Designing a minibinder against glycerophosphodiester phosphodiesterase

The starting design is a 68-residue minibinder that rests its first and third helices and a connecting loop against its target, glycerophosphodiester phosphodiesterase.

Target sequence: MSVRTIAHRGAWGDPAAGGPVENTVEAVQAAIAAGADMVEIDVRLTADGAPMLLHDDTLERIWGREEPIEELTRAQVRKLPSVAGQRIPDLAEVVELADGAGAQLMVDLPREAAGPVAHEAIRKLGALDGALFAGQTKALRAHSASARIALSWYQLEEPTEELLAERAPEFFNPHYRLLHADLADRMHARGLRVSVWTVDHPRDMAAAYAQGADAITSNRIADLVQVAAAVPAATEPIT

Starting binder sequence: MREELEEIIRENPKELTKIMFKKFDENNGGQLDKEAIKELFEKVKKILPSLDDETIEEIVEILIEEFS

Computed backbone of the complex, before any changes:
């Protein structure tokens, strides 16, 4: 099945209004319920090497600690106060949830060190087929020839043929402002699919699909699912 | 409001995009710290010198959100 809609950090909202917190089991469940093809999560390592979900460089914005998660043990992270009953999950919890629901994950890697660790945790659960890795994926590729990779891209210059051969990605994954039809065509000609991030306005979502994006990552997953349903997939005839 | 600021950004797409990608790349794709945000503000102000500081701050916030 083609991936067209990706829920950025799950489907999250205002916790005071009962919304899920980003990068939690609750946000992943909400994204699956909203009909996302794939749920994007961010994985970092604790001081003792446990893969857990967090986007930011520190715990401060969401979890109230000034430290990076890399400076706390898993046990310390698990003792943090909840936010509206929600907590930082282990990667394994989210993988088991998604695999049990038949949903795919985009596993974003803010730092290289998390790649091999996340890969092995997912492999041990038998769930690699549903995992697409993004972000810092050089160490991951060195660790695993078979890992499914989205090459995250935010440079004005296109990736070199050498980089594409070394990384062997499934998706070219640029920031959406880099996308134009010629770029998408060149990547498709190399056998790559194209995903763009982070696109939150329906008009921009529709434009990205029209310019050749195969998949879109959004903070507005319900809107994205509606837009995607109205736009034919690039590999199928328009009817 | 927000739509008006997004329109200003669209009218200056080349230079603002270049600044954002350079700044984001200098931070290895990570979050911009306070020093990097201050530098971003000054670069945007040079491109849009007729706008007041409050408007420049709002534009910078929109640009940062798009790269988060």
């Amino acid at each position: 099945m083609s991936v067209r809609t990706i829920a950025h950090r799950g489907a999250w909202g205002d916790p005071a209004a009962g919304g899920p917190v980003e990068n939690t089991v609750e946000a992943v469940q909400a994204a699956i319920a909203a009909g996302a093809d794939m749920v994007e999560i961010d994985v970092r390592l604790t001081a003792d090497g446990a893969p857990m979900l967090l986007h930011d460089d520190t715990l401060e914005r969401i979890w109230g600690r000034e430290e990076p998660i890399e400076e706390l043990t898993r046990a310390q992270v698990r003792k943090l106060p909840s936010v509206a009953g929600q907590r930082i999950p282990d990667l394994a919890e989210v993988v088991e949830l998604a695999d049990g629901a038949g949903a795919q994950l985009m596993v974003d890697l803010p730092r290289e060190a998390a790649g091999p660790v996340a890969h092995e945790a997912i492999r041990k659960l038998g769930a690699l087929d549903g995992a697409l890795f993004a972000g810092q994926t050089k160490a991951l590729r060195a660790h695993s020839a078979s890992a499914r990779i989205a090459l995250s891209w935010y440079q004005l210059e296109e990736p070199t043929e050498e980089l594409l051969a070394e990384r062997a990605p499934e998706f070219f994954n640029p920031h959406y402002r880099l996308l134009h039809a010629d770029l998408a065509d060149r990547m498709h000609a190399r056998g790559l699919r194209v995903s763009v991030w982070t696109v939150d306005h329906p008009r921009d979502m529709a434009a990205a699909y029209a310019q050749g994006a195969d998949a879109i990552t959004s903070n507005r997953i319900a809107d994205l699912v509606q837009v995607a349903a109205a736009v034919p997939a690039a590999t199928e005839p328009i009817t | 409001m927000r739509e008006e600021l997004e329109e200003i950004i669209r009218e200056n797409p080349k230079e603002l995009t270049k600044i954002m990608f350079k700044k984001f790349d200098e931070n290895n794709g990570g979050q911009l710290d306070k020093e990097a945000i201050k530098e971003l503000f000054e670069k945007v102000k040079k491109i849009l010198p007729s706008l007041d500081d409050e408007t420049i701050e709002e534009i910078v916030e929109i640009l940062i959100e798009e790269f988060s």

On helix 1, binder F21 lies against target Y154, L156, H175, R177 and L178, binder D25 hydrogen-bonds to target Q155, and binder R10 sits near the similarly charged target R203. The binder's loop residue Q31 meets target D56 and D57. On helix 3, binder E66 hydrogen-bonds to target H175 and Y176 and forms a salt bridge with target R177, while binder F67 leans on target H175.

All structures and effects on binding here are computational judgments, not measurements. Each variant mutates the parent, meaning the best binder so far.

Q: Is F21R+F24Y+F67Y harmful or helpful to the complex?

A: Harmful, by prediction, so the parent stays. The variant cannot be placed reliably, leaving its contacts unknown. F21R puts a positive charge where a ring lay against target L156, L178 and R177, a plausible mismatch, though either new tyrosine could contribute.

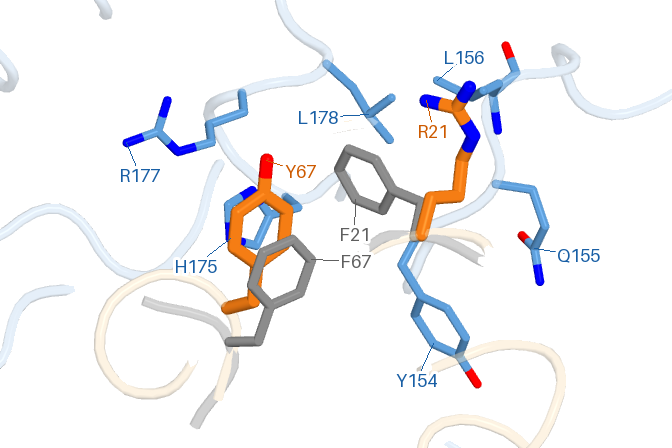
F21R and F67Y are overlaid on the parent's pose near target Y154, L156, H175 and R177, with old side chains gray, new ones orange and target residues blue. Here and below, any dashes link polar atoms that lie close in one sampled model; some don't hold up in repeat predictions, and the text doesn't count them.

Q: Does the I9D+R10S+F67T+S68Q variant bind more tightly than the parent?

A: No, predicted binding is weaker, and no dependable pose emerges. Threonine may be too small to replace the binder's ring against target H175, but the mutations cannot be judged separately.

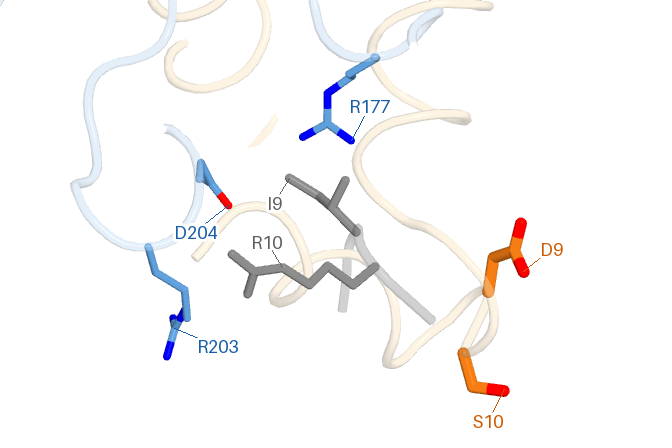
R10S and I9D are overlaid on the parent's pose near target R177, R203 and D204.

Q: Would Q31A+D33N disrupt binding?

A: Yes, modelled binding suffers and the pose becomes uncertain. Binder D33 has no lasting target contact, so suspicion falls on Q31A, which removes a side chain that rests on target D56 and hydrogen-bonds to the backbone of target D57.

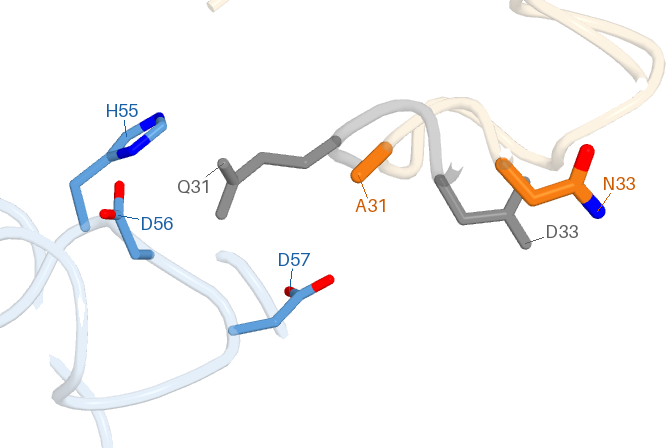
Q31A and D33N appear with target H55, D56 and D57.

Q: Does N28E+I59V weaken binding?

A: No, predicted binding looks unaffected, and the parent is retained. Binder loop position 28 still grazes target Q136 but no longer brushes Y154, while binder position 59 has no steady contact either way.

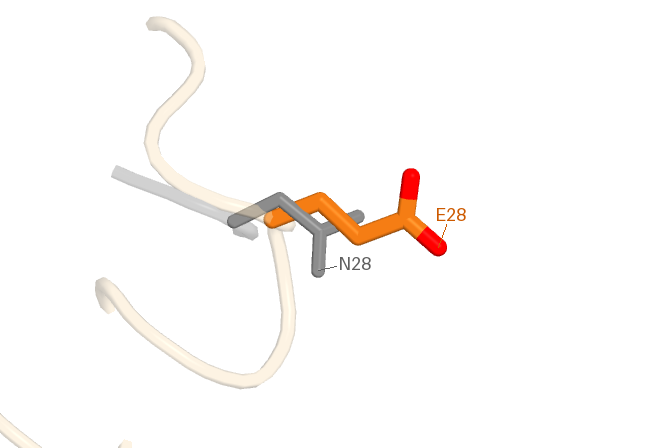
N28E is shown, with no target residue near enough to draw.

Q: Does P13E+F21V+N28E+F67W strengthen binding?

A: Yes, predicted binding is far stronger, and this becomes the parent. Binder E13 gains a salt bridge with target R177, and W67 adds a hydrogen bond to target H175, something tryptophan's ring NH allows and phenylalanine cannot offer. The smaller V21 touches target Y154, Q155 and L156, withdrawing from H175, R177 and L178, while binder E66 settles against target H175 and R177. Any of these changes may help, although N28E looked neutral alongside I59V.

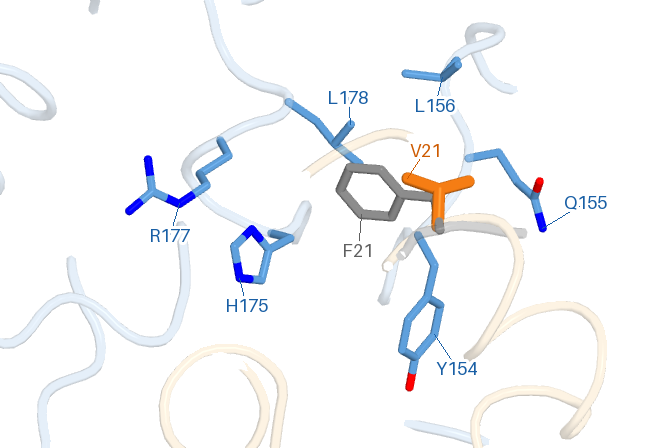
F21V appears with target Y154, Q155, L156, H175, R177 and L178.

Q: Is V21L+E57K+W67F harmful or helpful to the complex?

A: It is predicted to be harmful. Binder F67 still touches target H175 but loses the hydrogen bond, a likely cost. Binder L21 trades target Q155 for L178, and binder position 57 remains out of contact. New contacts from binder T17 to target R177 and binder D25 to target Y154 apparently do not compensate.

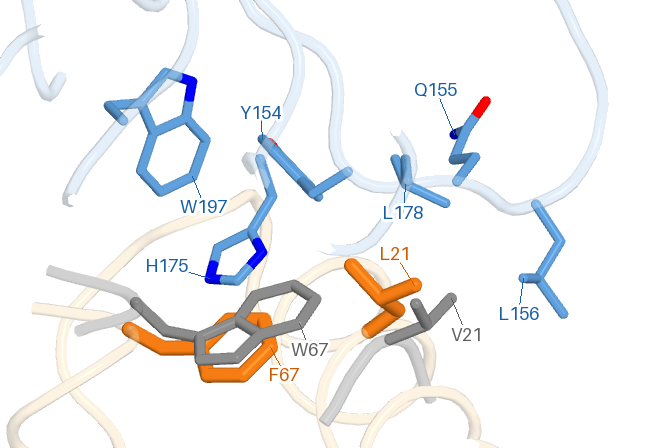
V21L and W67F appear with target Y154, Q155, L156, H175 and L178.

Q: Does the D25K+D33N variant bind more tightly than the parent?

A: Yes, it is predicted to, and both mutations carry forward. Binder position 25 loses its hydrogen bond to target Q155, and neither new residue holds a target contact, so the contacts do not explain the gain.

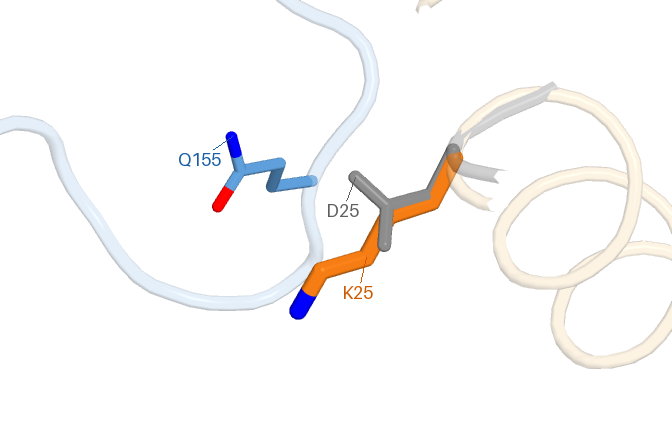
D25K appears with target Q155.

Q: Would R10Y+F24K disrupt binding?

A: No, it enhances computed binding and becomes the parent. Binder R10 had a salt bridge with target D204 but also pressed against the positive R203; tyrosine leaves both, perhaps relieving repulsion. The long K24 side chain lies against target Y154, which phenylalanine only grazed, and binder E28 gains a backbone hydrogen bond with target Q136. Either mutation could be responsible.

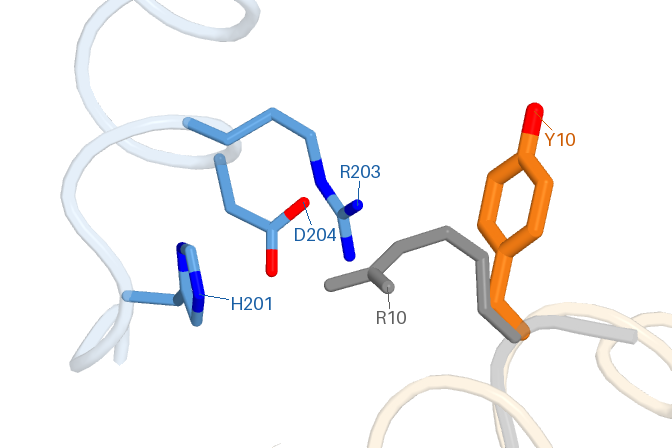
R10Y appears with target H201, R203 and D204.

Q: Does E3K+Q31A+I59V+E61K weaken binding?

A: Yes, in the prediction it does. Of these binder positions, only 31 steadily touches the target, and alanine there loses the contact with target D56 and the hydrogen bond to D57. Binder V21 also leaves target Y154. This second setback involving Q31A suggests that glutamine's reach and amide matter.

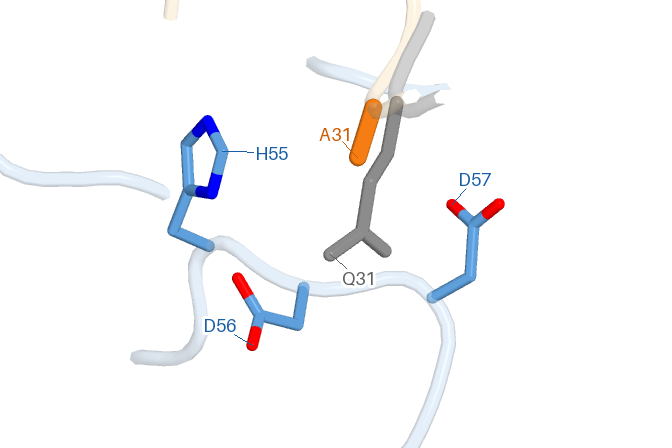
Q31A appears with target H55, D56 and D57.

Q: Does R2Q+E13V+E28I strengthen binding?

A: No, predicted binding gets far weaker, with no trustworthy pose. Valine cannot keep binder E13's salt bridge with target R177, and branched isoleucine may disturb the loop's backbone hydrogen bond with target Q136. Binder R2 has no steady contact to lose.

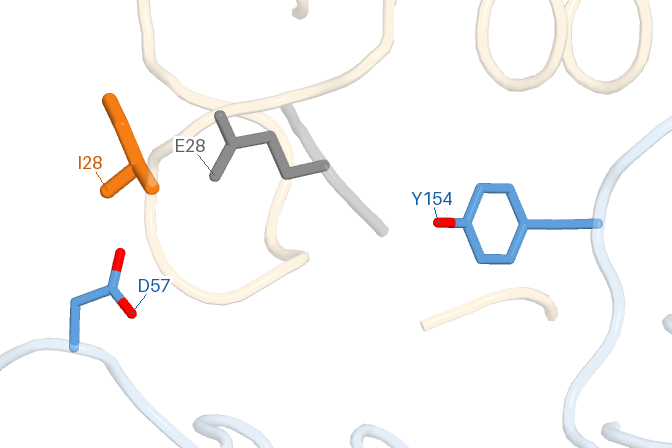
E28I is overlaid on the parent's pose near target D57 and Y154.

Q: Is E7D+E28K+E65S+E66R harmful or helpful to the complex?

A: Very harmful, as modelled, and the binder's placement is unresolved. E66R turns a partner of target R177 into a like charge, a likely cause. However, E7D also shortens the side chain paired with target R203, E28K reverses a loop charge, and E65S removes an acid near target D200.

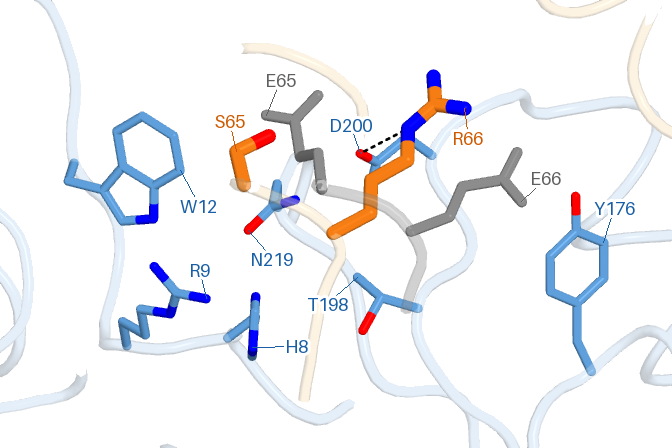
E66R and E65S appear with target H8, R9, Y176, T198 and D200.

Q: Does the K43L+L51Y+I56V variant bind more tightly than the parent?

A: Yes, tighter binding is predicted, and it becomes the parent. These binder positions, in helix 2, a loop and helix 3, have no persistent target contact before or after. An effect on the binder's own fold is possible, but their contacts offer no explanation.

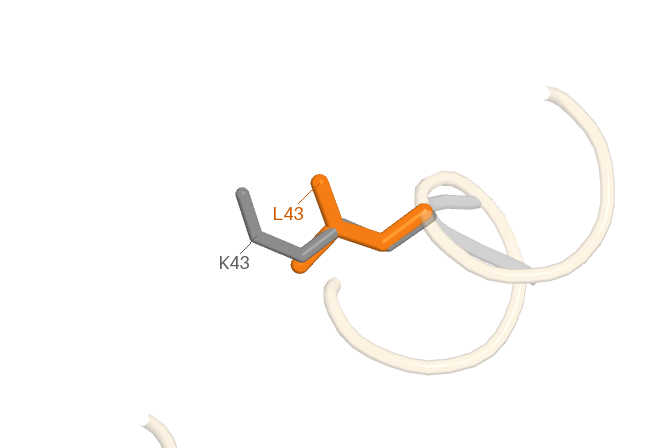
K43L is shown, with no target residue near enough to draw.

Q: Would E28L+E66W+W67Y disrupt binding?

A: Yes, predicted binding is severely disrupted, and the pose is unreliable. Tryptophan cannot reproduce binder E66's salt bridge with target R177, and tyrosine may miss W67's hydrogen bond to target H175. E28L also alters a residue that now shares a backbone hydrogen bond with target Y154.

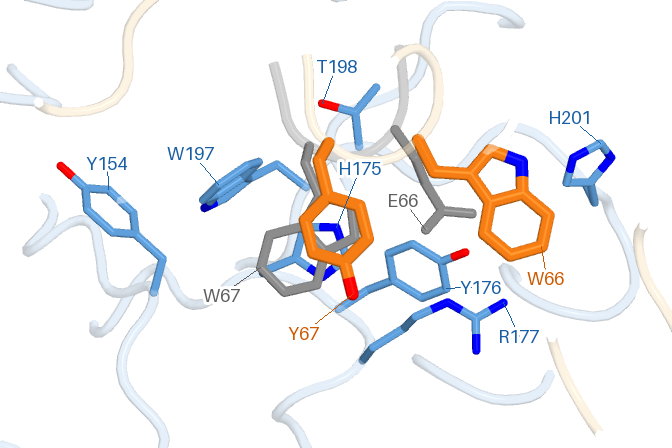
E66W and W67Y appear with target Y154, H175, Y176 and R177.

Q: Does K25R+W67F weaken binding?

A: Yes, computed binding falls sharply, even though binder R25 gains contact with target Q155 and a salt bridge with target E157. The hydrogen bond to target H175 disappears again, as does the backbone bond between binder G29 and target Y154. These losses seem to outweigh the new charge pair.

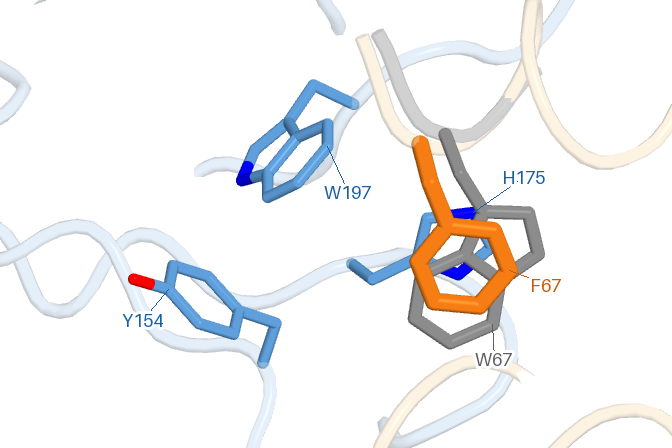
W67F appears with target Y154, H175 and W197.

Q: Does K24L+E28G strengthen binding?

A: No, binding is expected to be much weaker. Binder L24 keeps lysine's contact with target Y154, but G28 loses the backbone hydrogen bond and only skims that residue. Glycine's flexibility may loosen the loop, though losing the lysine's charge could also matter.

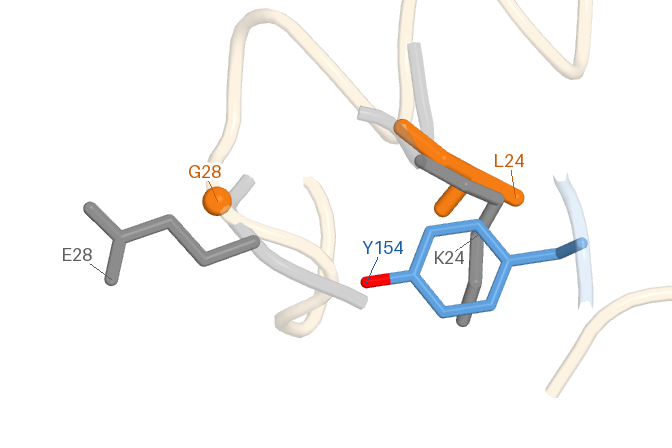
K24L and E28G appear with target Y154.

Q: Is E6K+I9T+E13W harmful or helpful to the complex?

A: The prediction is that it is harmful. Binder W13 still lies against target R177 but forms no salt bridge, suggesting that bulk cannot replace charge here. Binder positions 6 and 9 also lose faint contacts with target H201 and R177, respectively.

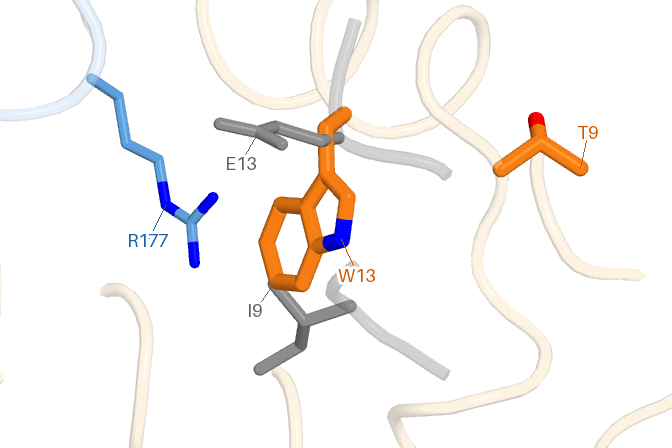
E13W and I9T appear with target R177.

The best design overall carries R10Y+P13E+F21V+F24K+D25K+N28E+D33N+K43L+L51Y+I56V+F67W. It is predicted to bind far better than the start, with a confidently modelled interface.

Final binder sequence: MREELEEIIYENEKELTKIMVKKKKENEGGQLNKEAIKELFELVKKILPSYDDETVEEIVEILIEEWS

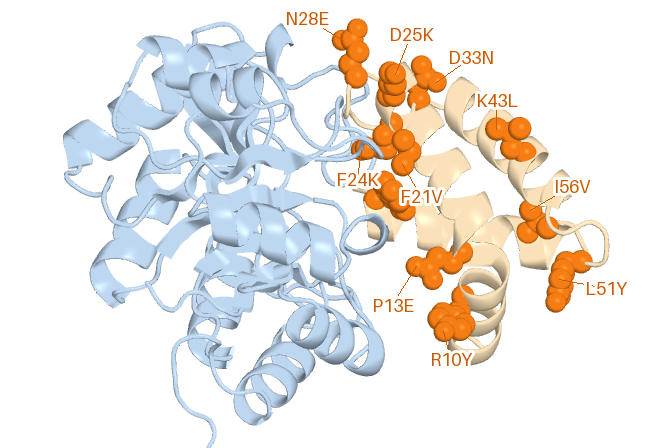
The final complex shows the target in pale blue and the binder in pale orange, with side chains that differ from the start as orange spheres.

Against this target, the predictions favor glutamates at binder positions 13 and 66 to pair with target R177, tryptophan at 67 to rest on and hydrogen-bond to target H175, and glutamine at 31 to engage target D56 and D57. They also favor a compact valine at binder position 21 beside target Q155 and L156, lysine at 24 against target Y154, and a loop whose E28 and G29 share backbone hydrogen bonds with that tyrosine. Binder S68 adds hydrogen bonds with target H8 and R9.

Because the mutations came in groups, these preferences are inferences. The predictions argue against removing the acids that face target R177, trimming binder Q31, replacing W67 with a smaller ring, putting glycine at 28, or, more tentatively, keeping a positive charge beside target R203.